# Editing a nanobody against a barstar domain protein

The target is a barstar (barnase inhibitor) domain-containing protein from Bacteroidaceae.

Target sequence: MIMDDFKIDIFEQETGNSFPLFYTLNKKETCNLYNHFCDKMNIKELHVSSFELFQRKGVPLNDFNALNEEFKFMNLLSFLKVNCDFIFINWDNFQTIDKMCTQDFSNYFYDIWFPSSDDILLFSFYMDFIIMIRHDGVIYYIK

Starting nanobody, numbered sequentially: EVQLVESGGGVVQPGGSLRLSCVASRIDFEYNRIAWYRQTPGNQRDWLATIKFRGIKNYADSVKGRFTVSRDNAKNTVYLQMNSLRPEDTALYYCRDLNRGYWGQGTLVTVSS

In silico complex, binder last:
Amino acid sequence: MIMDDFKIDIFEQETGNSFPLFYTLNKKETCNLYNHFCDKMNIKELHVSSFELFQRKGVPLNDFNALNEEFKFMNLLSFLKVNCDFIFINWDNFQTIDKMCTQDFSNYFYDIWFPSSDDILLFSFYMDFIIMIRHDGVIYYIK
Amino acid sequence: EVQLVESGGGVVQPGGSLRLSCVASRIDFEYNRIAWYRQTPGNQRDWLATIKFRGIKNYADSVKGRFTVSRDNAKNTVYLQMNSLRPEDTALYYCRDLNRGYWGQGTLVTVSS
């Protein structure tokens, strides 16, 4: 699950619609993506949080902020010249990863990423790109 | 942690109005999703209204047109303006920080002749 039932319940309560489809990775799948991440970052294993590491090594993207009124996730991908049919969401140090249609993630972005609360890493399956969106809307990337 | 304190409850006649306040203790309050709920004895808490980032608002059908949620970020306060009150609006009213799931202690509203 992207979150516990809390975010799903809020969405359905407020909109009357079903939450967009997603898949929570199992431990084997999560381990595979962790290994892809370590390879991409040129490390053997994490010794700090994935968010802390990414803030050190990632490129800050000053032209975008997820709190801006005009922000659309698909526009960020277009600006970075990257694309994927499915986006992977790492909520923590590769303990919980959700997969969903990239267009749905963009359409429902603020029902998934809560400002002031959520730090997330976002990536394609083979880590063609990695994007961090920090809880204050600051964005880092590597491609 | 978020701490939430509701106030403004009281006794009012049918057709009357009240404004409830929810004061929060977080410096990043401006971006949090805050909701109002109410509860009658023996029942689950019913969602009433949410105010979100950018001032986006949602209302339950039962209160749409009668209740208005608003936010004053300078005071870290969310308001529920309740108009055209009915006896069935009698309940304990809670605010909730939906970013973290924290509840206030509630404020009682009684609508009676």

None of these binders has been made or assayed, so every structure and binding effect is a prediction.

## D28A and Y31S

Q: In the binder's CDR1, Asp28 rests against the target's Ser116, and Tyr31 against its Leu67 and Pro115. What happens when both shrink?

A: The candidate ranks lower. Ala28 makes no lasting contact, and Ser31 reaches only Pro115. Uncovering the hydrophobic Leu67 may be the cost.

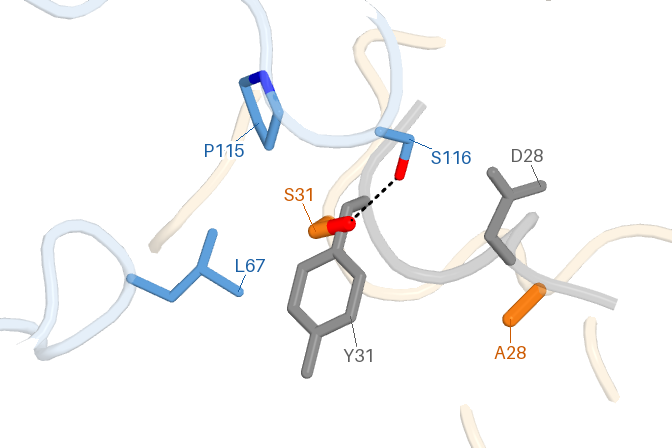
Y31S and D28A beside target Leu67, Pro115 and Ser116, with old side chains gray, new ones orange and target residues blue. Only one of the repeated predictions is pictured each time, with dashes for its possible hydrogen bonds; some don't hold up in repeat predictions, and the text doesn't count them.

## D28G and N32G

Q: Binder Asp28 touches target Ser116, and binder Asn32 hydrogen-bonds to it. What if both become glycine?

A: The ranking is about the same, so the parent sequence stays. Gly28 grazes Ser116 and Gly32 loses contact, but binder Arg26 gains a hydrogen bond to that serine, perhaps compensating.

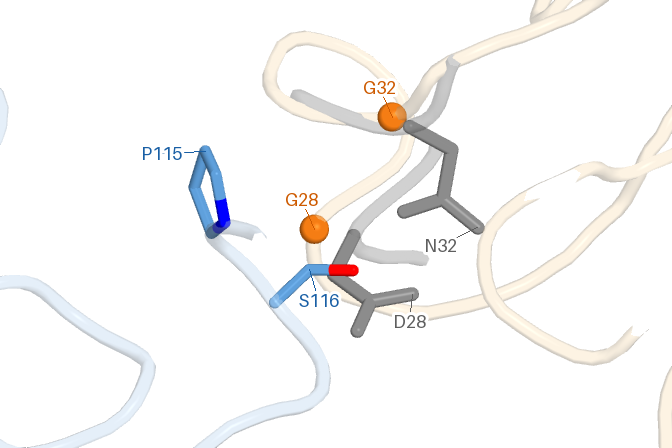
N32G and D28G near target Pro115 and Ser116.

## Y31I and G101T

Q: Binder Tyr31 covers target Leu67 and Pro115, while Gly101 in CDR3 skims target Phe6. How do branched side chains fare?

A: The modelled interface deteriorates. Ile31 keeps both partners and Thr101 meets Phe6, but binder Phe53 leaves target Pro115, and binder Asn99 loses its hydrogen bond to target Ser116. The neighbouring loops may fit less well.

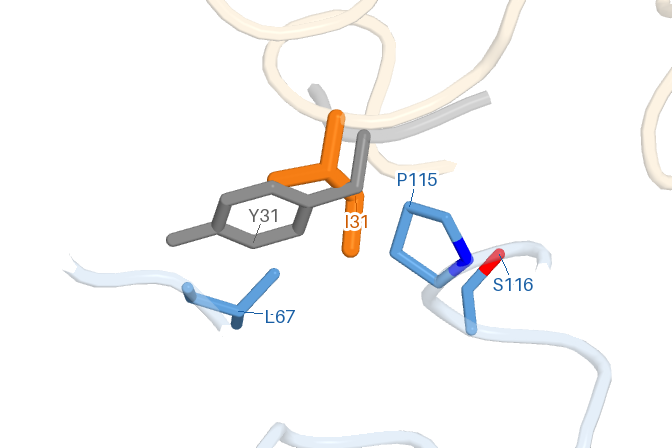
Y31I with target Leu67, Pro115 and Ser116.

## Y31L and R100F

Q: Binder Tyr31 lies on target Leu67 and Pro115, and Arg100 in CDR3 only brushes target Ser116 and Ser117. What do leucine and phenylalanine bring?

A: This candidate is expected to be a much stronger binder and becomes the parent sequence. Leu31 adds Ser116 to the tyrosine's partners, and Phe100 settles against Ser117. A closer fit around this target loop is plausible, though neither edit can claim sole credit.

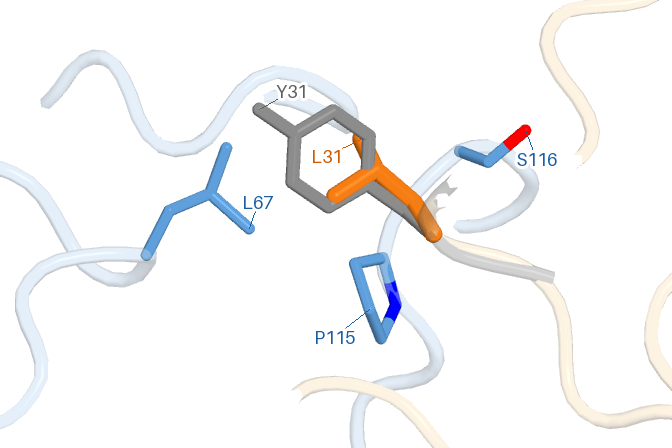
Y31L alongside target Leu67, Pro115 and Ser116.

## R54F and F100L

Q: Arg54 in CDR2 touches target Asn68 and Glu69, hydrogen-bonding to the Asn68 backbone. Binder Phe100 rests on target Ser117. What follows from changing both?

A: The edits are expected to hurt. Phe54 spreads across target Leu67, Asn68, Glu69 and Tyr110 without the hydrogen bond, and Leu100 loses contact. The wider coverage may not repay those losses.

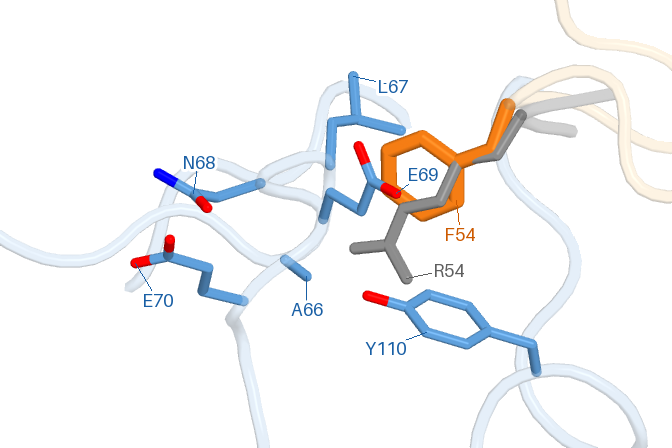
R54F near target Leu67, Asn68, Glu69 and Tyr110.

## N32W and R33L

Q: Binder Asn32 hydrogen-bonds to target Ser116. Arg33, also in CDR1, forms salt bridges with target Glu14 and Asp111, bonds to the Tyr110 backbone, and touches Ile10 and Phe114. How do hydrophobic replacements compare?

A: They rank far lower. Trp32 hardly reaches Ser116, and Leu33 touches only target Phe114 and Pro115. Removing a positive charge from between acidic side chains is the likely problem.

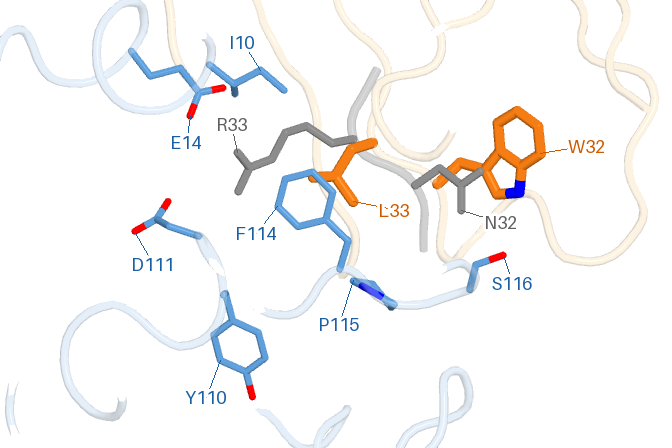
R33L and N32W with target Glu14, Asp111, Phe114 and Ser116.

## R33Y and N99T

Q: Binder Arg33 bridges target Glu14 and Asp111. Asn99 in CDR3 touches target Phe114 and hydrogen-bonds to Ser117 and the Pro115 backbone. What about hydroxyl groups at both positions?

A: A weaker binder is expected. Tyr33 retains the bond to the target's Tyr110 backbone but cannot form salt bridges, and Thr99 merely skims the loop. Binder Lys52 picks up Asp111, apparently without making up the difference.

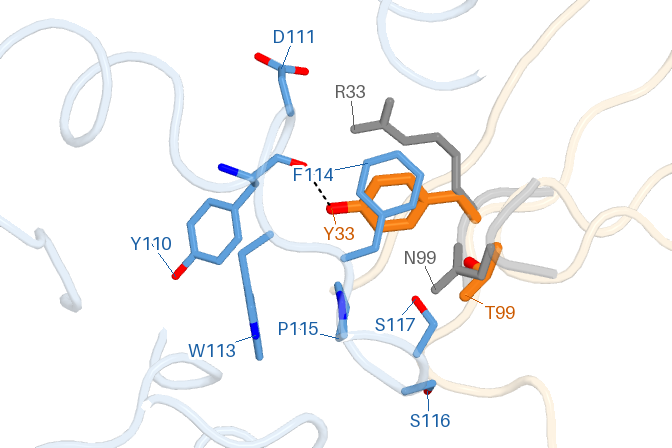
R33Y and N99T with target Tyr110, Asp111 and the stretch from Phe114 to Ser117.

## K52R and N58Y

Q: In CDR2, Lys52 forms a salt bridge with target Glu14, and Asn58 leans against the same residue. What do larger side chains do?

A: The modelled interface improves, and both edits are carried forward. Arg52 pairs with target Asp111 as well as Glu14, while Tyr58 lies against Glu14. Arginine's broad charged group may suit this acidic patch, or the ring may cover it better.

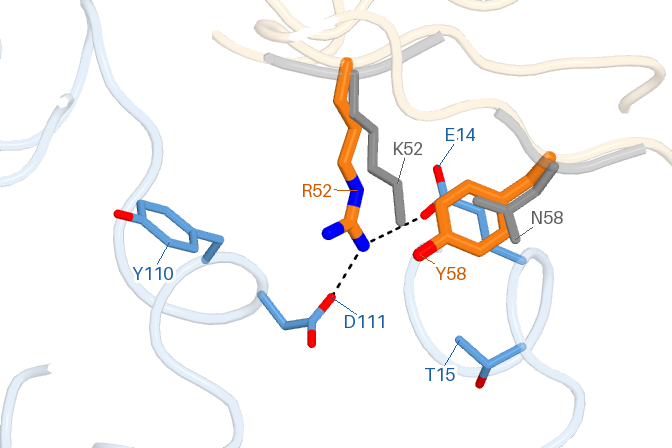
K52R and N58Y near target Glu14 and Asp111.

## F29V and R54L

Q: Phe29 in CDR1 has no stable target contact. Binder Arg54 now touches target Glu69 and Tyr110, hydrogen-bonding to the latter. What if both become aliphatic?

A: The candidate ranks higher and is the new parent sequence. Val29 stays off the target, Leu54 touches only Glu69, and binder Arg52 loses target Asp111. However, binder Leu31 and Asn99 regain contact with target Ser116, the latter through a hydrogen bond. The benefit may be indirect.

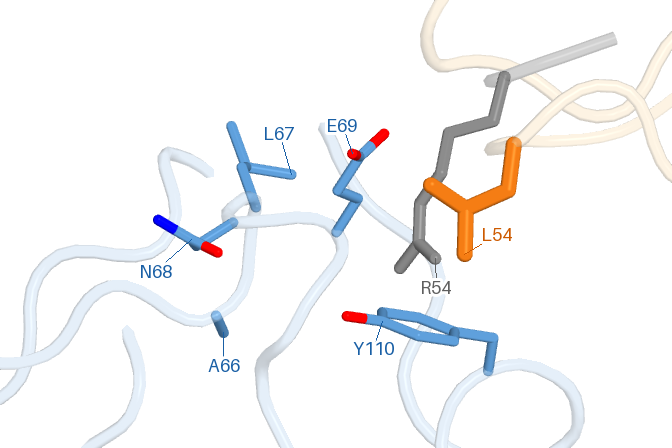
R54L beside target Glu69 and Tyr110.

## L31I and L54D

Q: Binder Leu31 contacts target Leu67 and Ser116, and binder Leu54 contacts target Glu69. How does exchanging these leucines turn out?

A: Predicted binding weakens. Ile31 trades Ser116 for target Pro115, and Asp54 scarcely meets Glu69 or Tyr110. Repulsion between the aspartate and Glu69 could contribute, as could isoleucine's different branching.

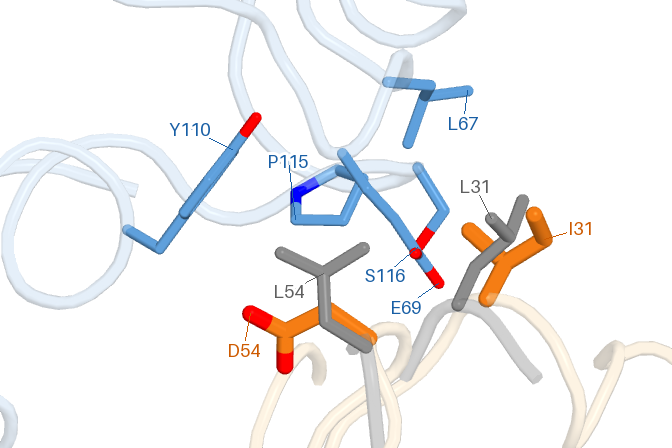
L31I and L54D with target Leu67, Glu69, Pro115 and Ser116.

## G55S and I56V

Q: Neither Gly55 nor Ile56 in CDR2 holds a contact with the target. What do modest changes here do?

A: The ranking hardly moves, and the parent sequence remains. Ser55 and Val56 also stay clear of the target, which probably explains the tolerance.

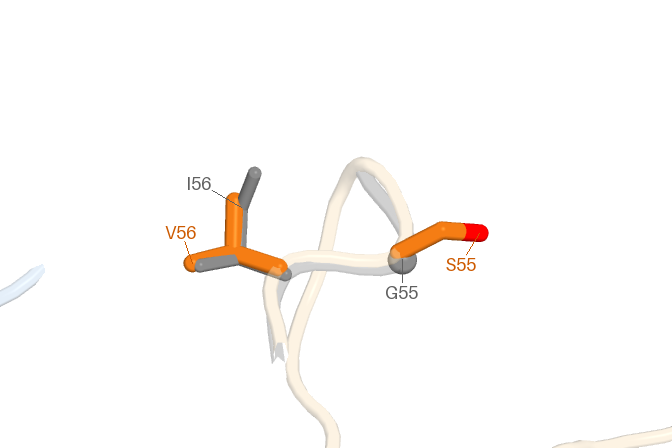
G55S and I56V, with no target residue close enough to draw.

## L31S and N99D

Q: Binder Leu31 touches target Leu67 and Ser116. Binder Asn99 touches target Phe114 and hydrogen-bonds to Ser116, Ser117 and the Pro115 backbone. What do serine and aspartate offer?

A: The modelled interface deteriorates sharply. Ser31 bonds to Ser116 but abandons Leu67, and Asp99 keeps only Phe114. Aspartate resembles asparagine in shape, yet its charged side chain cannot donate a hydrogen bond to a backbone carbonyl, which may undo the network.

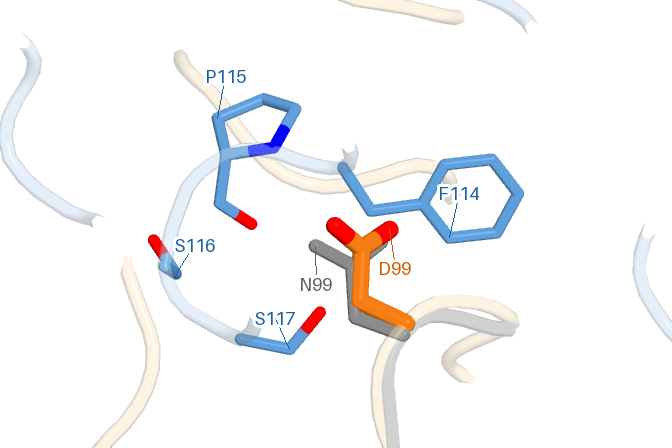
N99D beside target Phe114, Pro115, Ser116 and Ser117.

## T50R and F100Q

Q: Thr50 in CDR2 hydrogen-bonds to target Glu14, and binder Phe100 lies against target Ser117. How do long polar side chains perform?

A: They are expected to hurt badly. Arg50 gains a salt bridge with Glu14 and a hydrogen bond to target Gln13, but binder Trp47 loses Glu14. Gln100 makes no lasting contact, and binder Asn99 lets go of target Phe114 and Ser116. Crowding near Glu14 or loosening of CDR3 could be responsible.

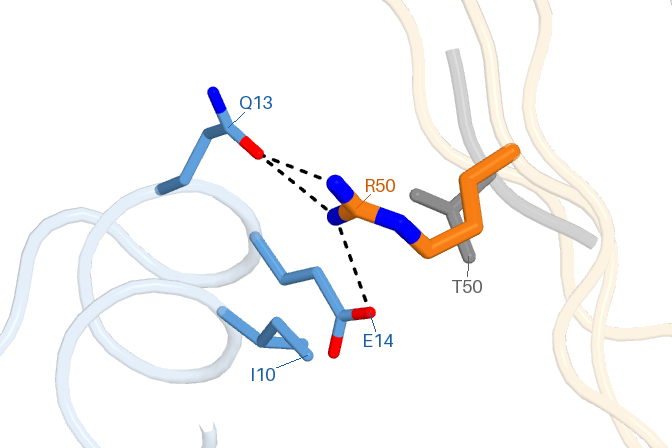
T50R with target Ile10, Gln13 and Glu14.

## R33G and F100V

Q: Binder Arg33 spans target Ile10, Glu14, Tyr110, Asp111 and Phe114, while binder Phe100 meets target Ser117. What happens with small residues instead?

A: The candidate ranks much lower. Gly33 loses all those contacts, and Val100 only grazes target Phe6. Binder Arg52 pairs with Glu14, but probably cannot fill the gap.

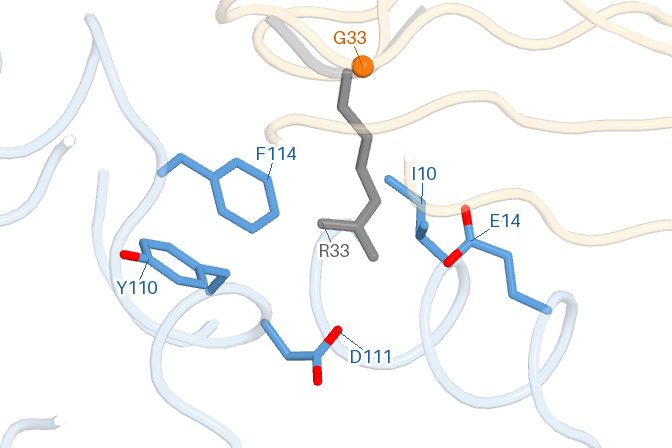
R33G with target Ile10, Glu14, Tyr110, Asp111 and Phe114.

## N32S and R33K

Q: Binder Asn32 bonds to target Ser116, and binder Arg33 pairs with target Glu14 and Asp111. How do chemically similar replacements fare?

A: This is expected to be a weaker binder. Ser32 loses the hydrogen bond. Lys33 keeps target Glu14 and Phe114 but misses Asp111, Ile10 and the Tyr110 backbone. Since Asn32 was lost earlier with little effect, the likelier cause is that lysine cannot match arginine's spread of hydrogen-bond donors.

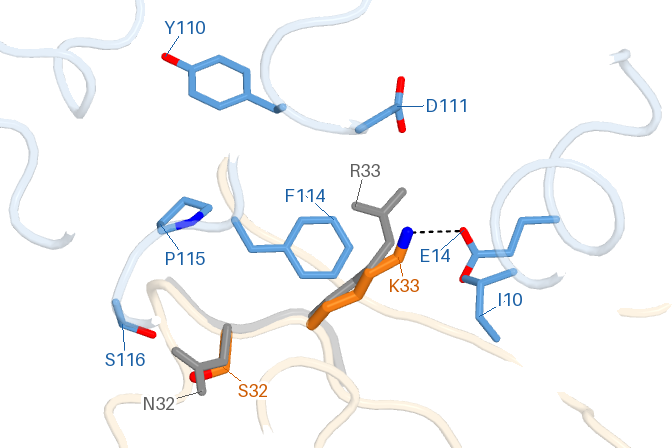
R33K and N32S near target Glu14, Asp111, Phe114 and Ser116.

## R96M and L98F

Q: At the start of CDR3, Arg96 touches target Phe6, and Leu98 touches both Phe6 and Ile10. What do methionine and phenylalanine change?

A: Predicted binding is essentially level, so the parent sequence is retained. Met96 leaves the target, and Phe98 keeps only Ile10. The contacts with Phe6 may therefore matter little.

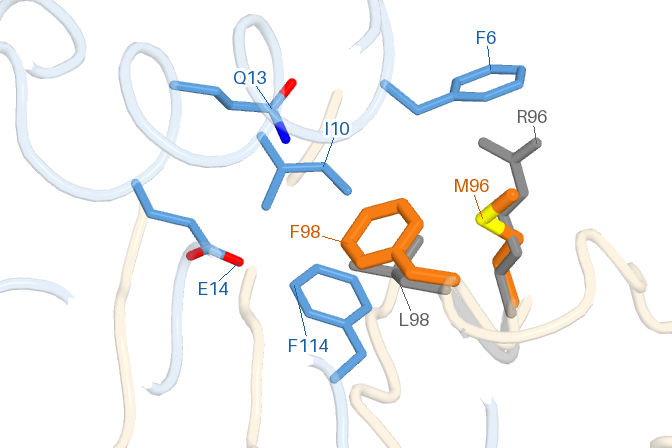
L98F and R96M near target Phe6 and Ile10.

## R33Q and F53A

Q: Binder Arg33 holds target Glu14 and Asp111, and Phe53 in CDR2 covers target Leu67, Tyr110 and Pro115. What results from glutamine and alanine?

A: A far weaker binder is expected. Gln33 just brushes target Phe114 and Pro115, and Ala53 retains only Pro115. Binder Arg52 takes over the salt bridges, but the loss of hydrophobic cover may still be costly.

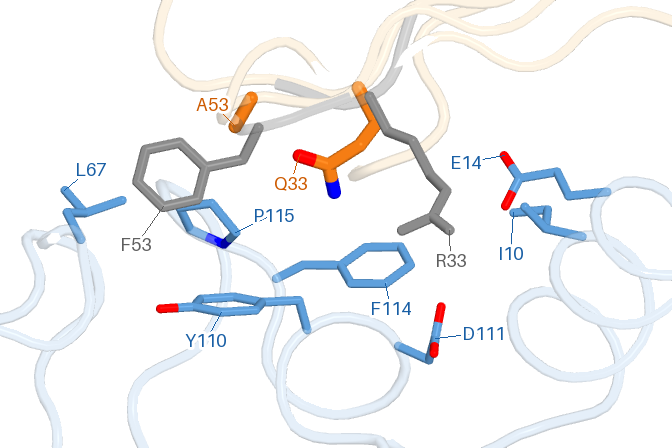
R33Q and F53A with target Glu14, Leu67, Tyr110, Asp111 and Pro115.

## R33Q and Y58S

Q: Binder Arg33 pairs with target Glu14 and Asp111, and binder Tyr58 lies against Glu14. How does glutamine fare with Phe53 intact and Tyr58 shortened?

A: It again ranks far lower. Gln33 touches only target Phe114, Ser58 hydrogen-bonds to Glu14, and binder Arg52 once more inherits the salt bridges. The shared R33Q edit is the natural suspect, although it is never tried alone.

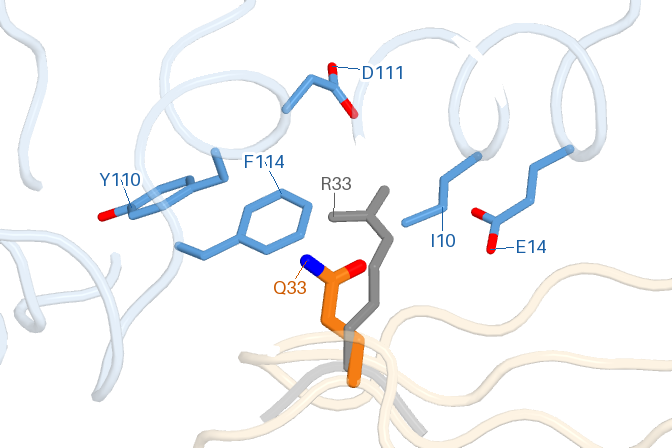
R33Q amid target Ile10, Glu14, Tyr110, Asp111 and Phe114.

## What this target wants from a binder

The best design carries F29V, Y31L, K52R, R54L, N58Y and R100F. It ranks far higher than the start, and its interface is predicted with confidence.

Final sequence: EVQLVESGGGVVQPGGSLRLSCVASRIDVELNRIAWYRQTPGNQRDWLATIRFLGIKYYADSVKGRFTVSRDNAKNTVYLQMNSLRPEDTALYYCRDLNFGYWGQGTLVTVSS

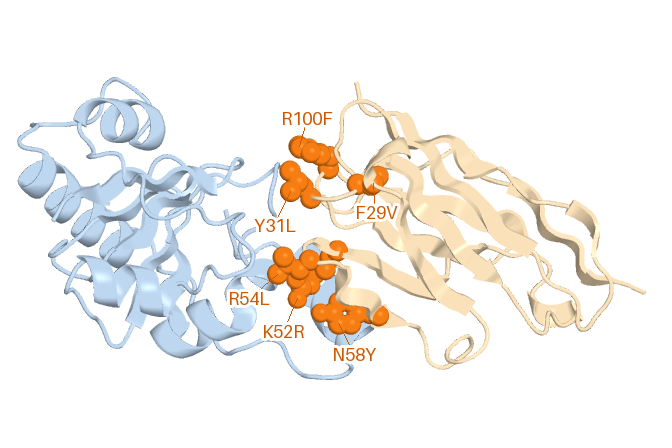
The final complex, with the target pale blue, the binder pale orange and side chains that differ from the start as orange spheres.

The predictions favor arginine at binder position 33, where it joins the target's acidic Glu14 and Asp111 while resting against Ile10 and Phe114. Every candidate replacing it ranks lower, even with lysine. Around target Glu14, they favor a compact Thr50 with aromatic Trp47 and Tyr58. Binder Arg52 is retained, though its salt bridges come and go.

Along the target's loop from Phe114 to Ser117, they favor the neutral amide of binder Asn99 for hydrogen bonding, with an aromatic Phe100 beside it. Hydrophobic Leu31 and Phe53 on the binder cover target Leu67, and binder Leu54 lies against target Glu69.

Binder positions 55, 56, 96 and 98 tolerate the substitutions tried. The predictions argue against aspartate at 54 or 99, arginine at 50, and shrinking 31, 53 or 100. Because every edit comes in a pair, these preferences for individual positions remain inferences.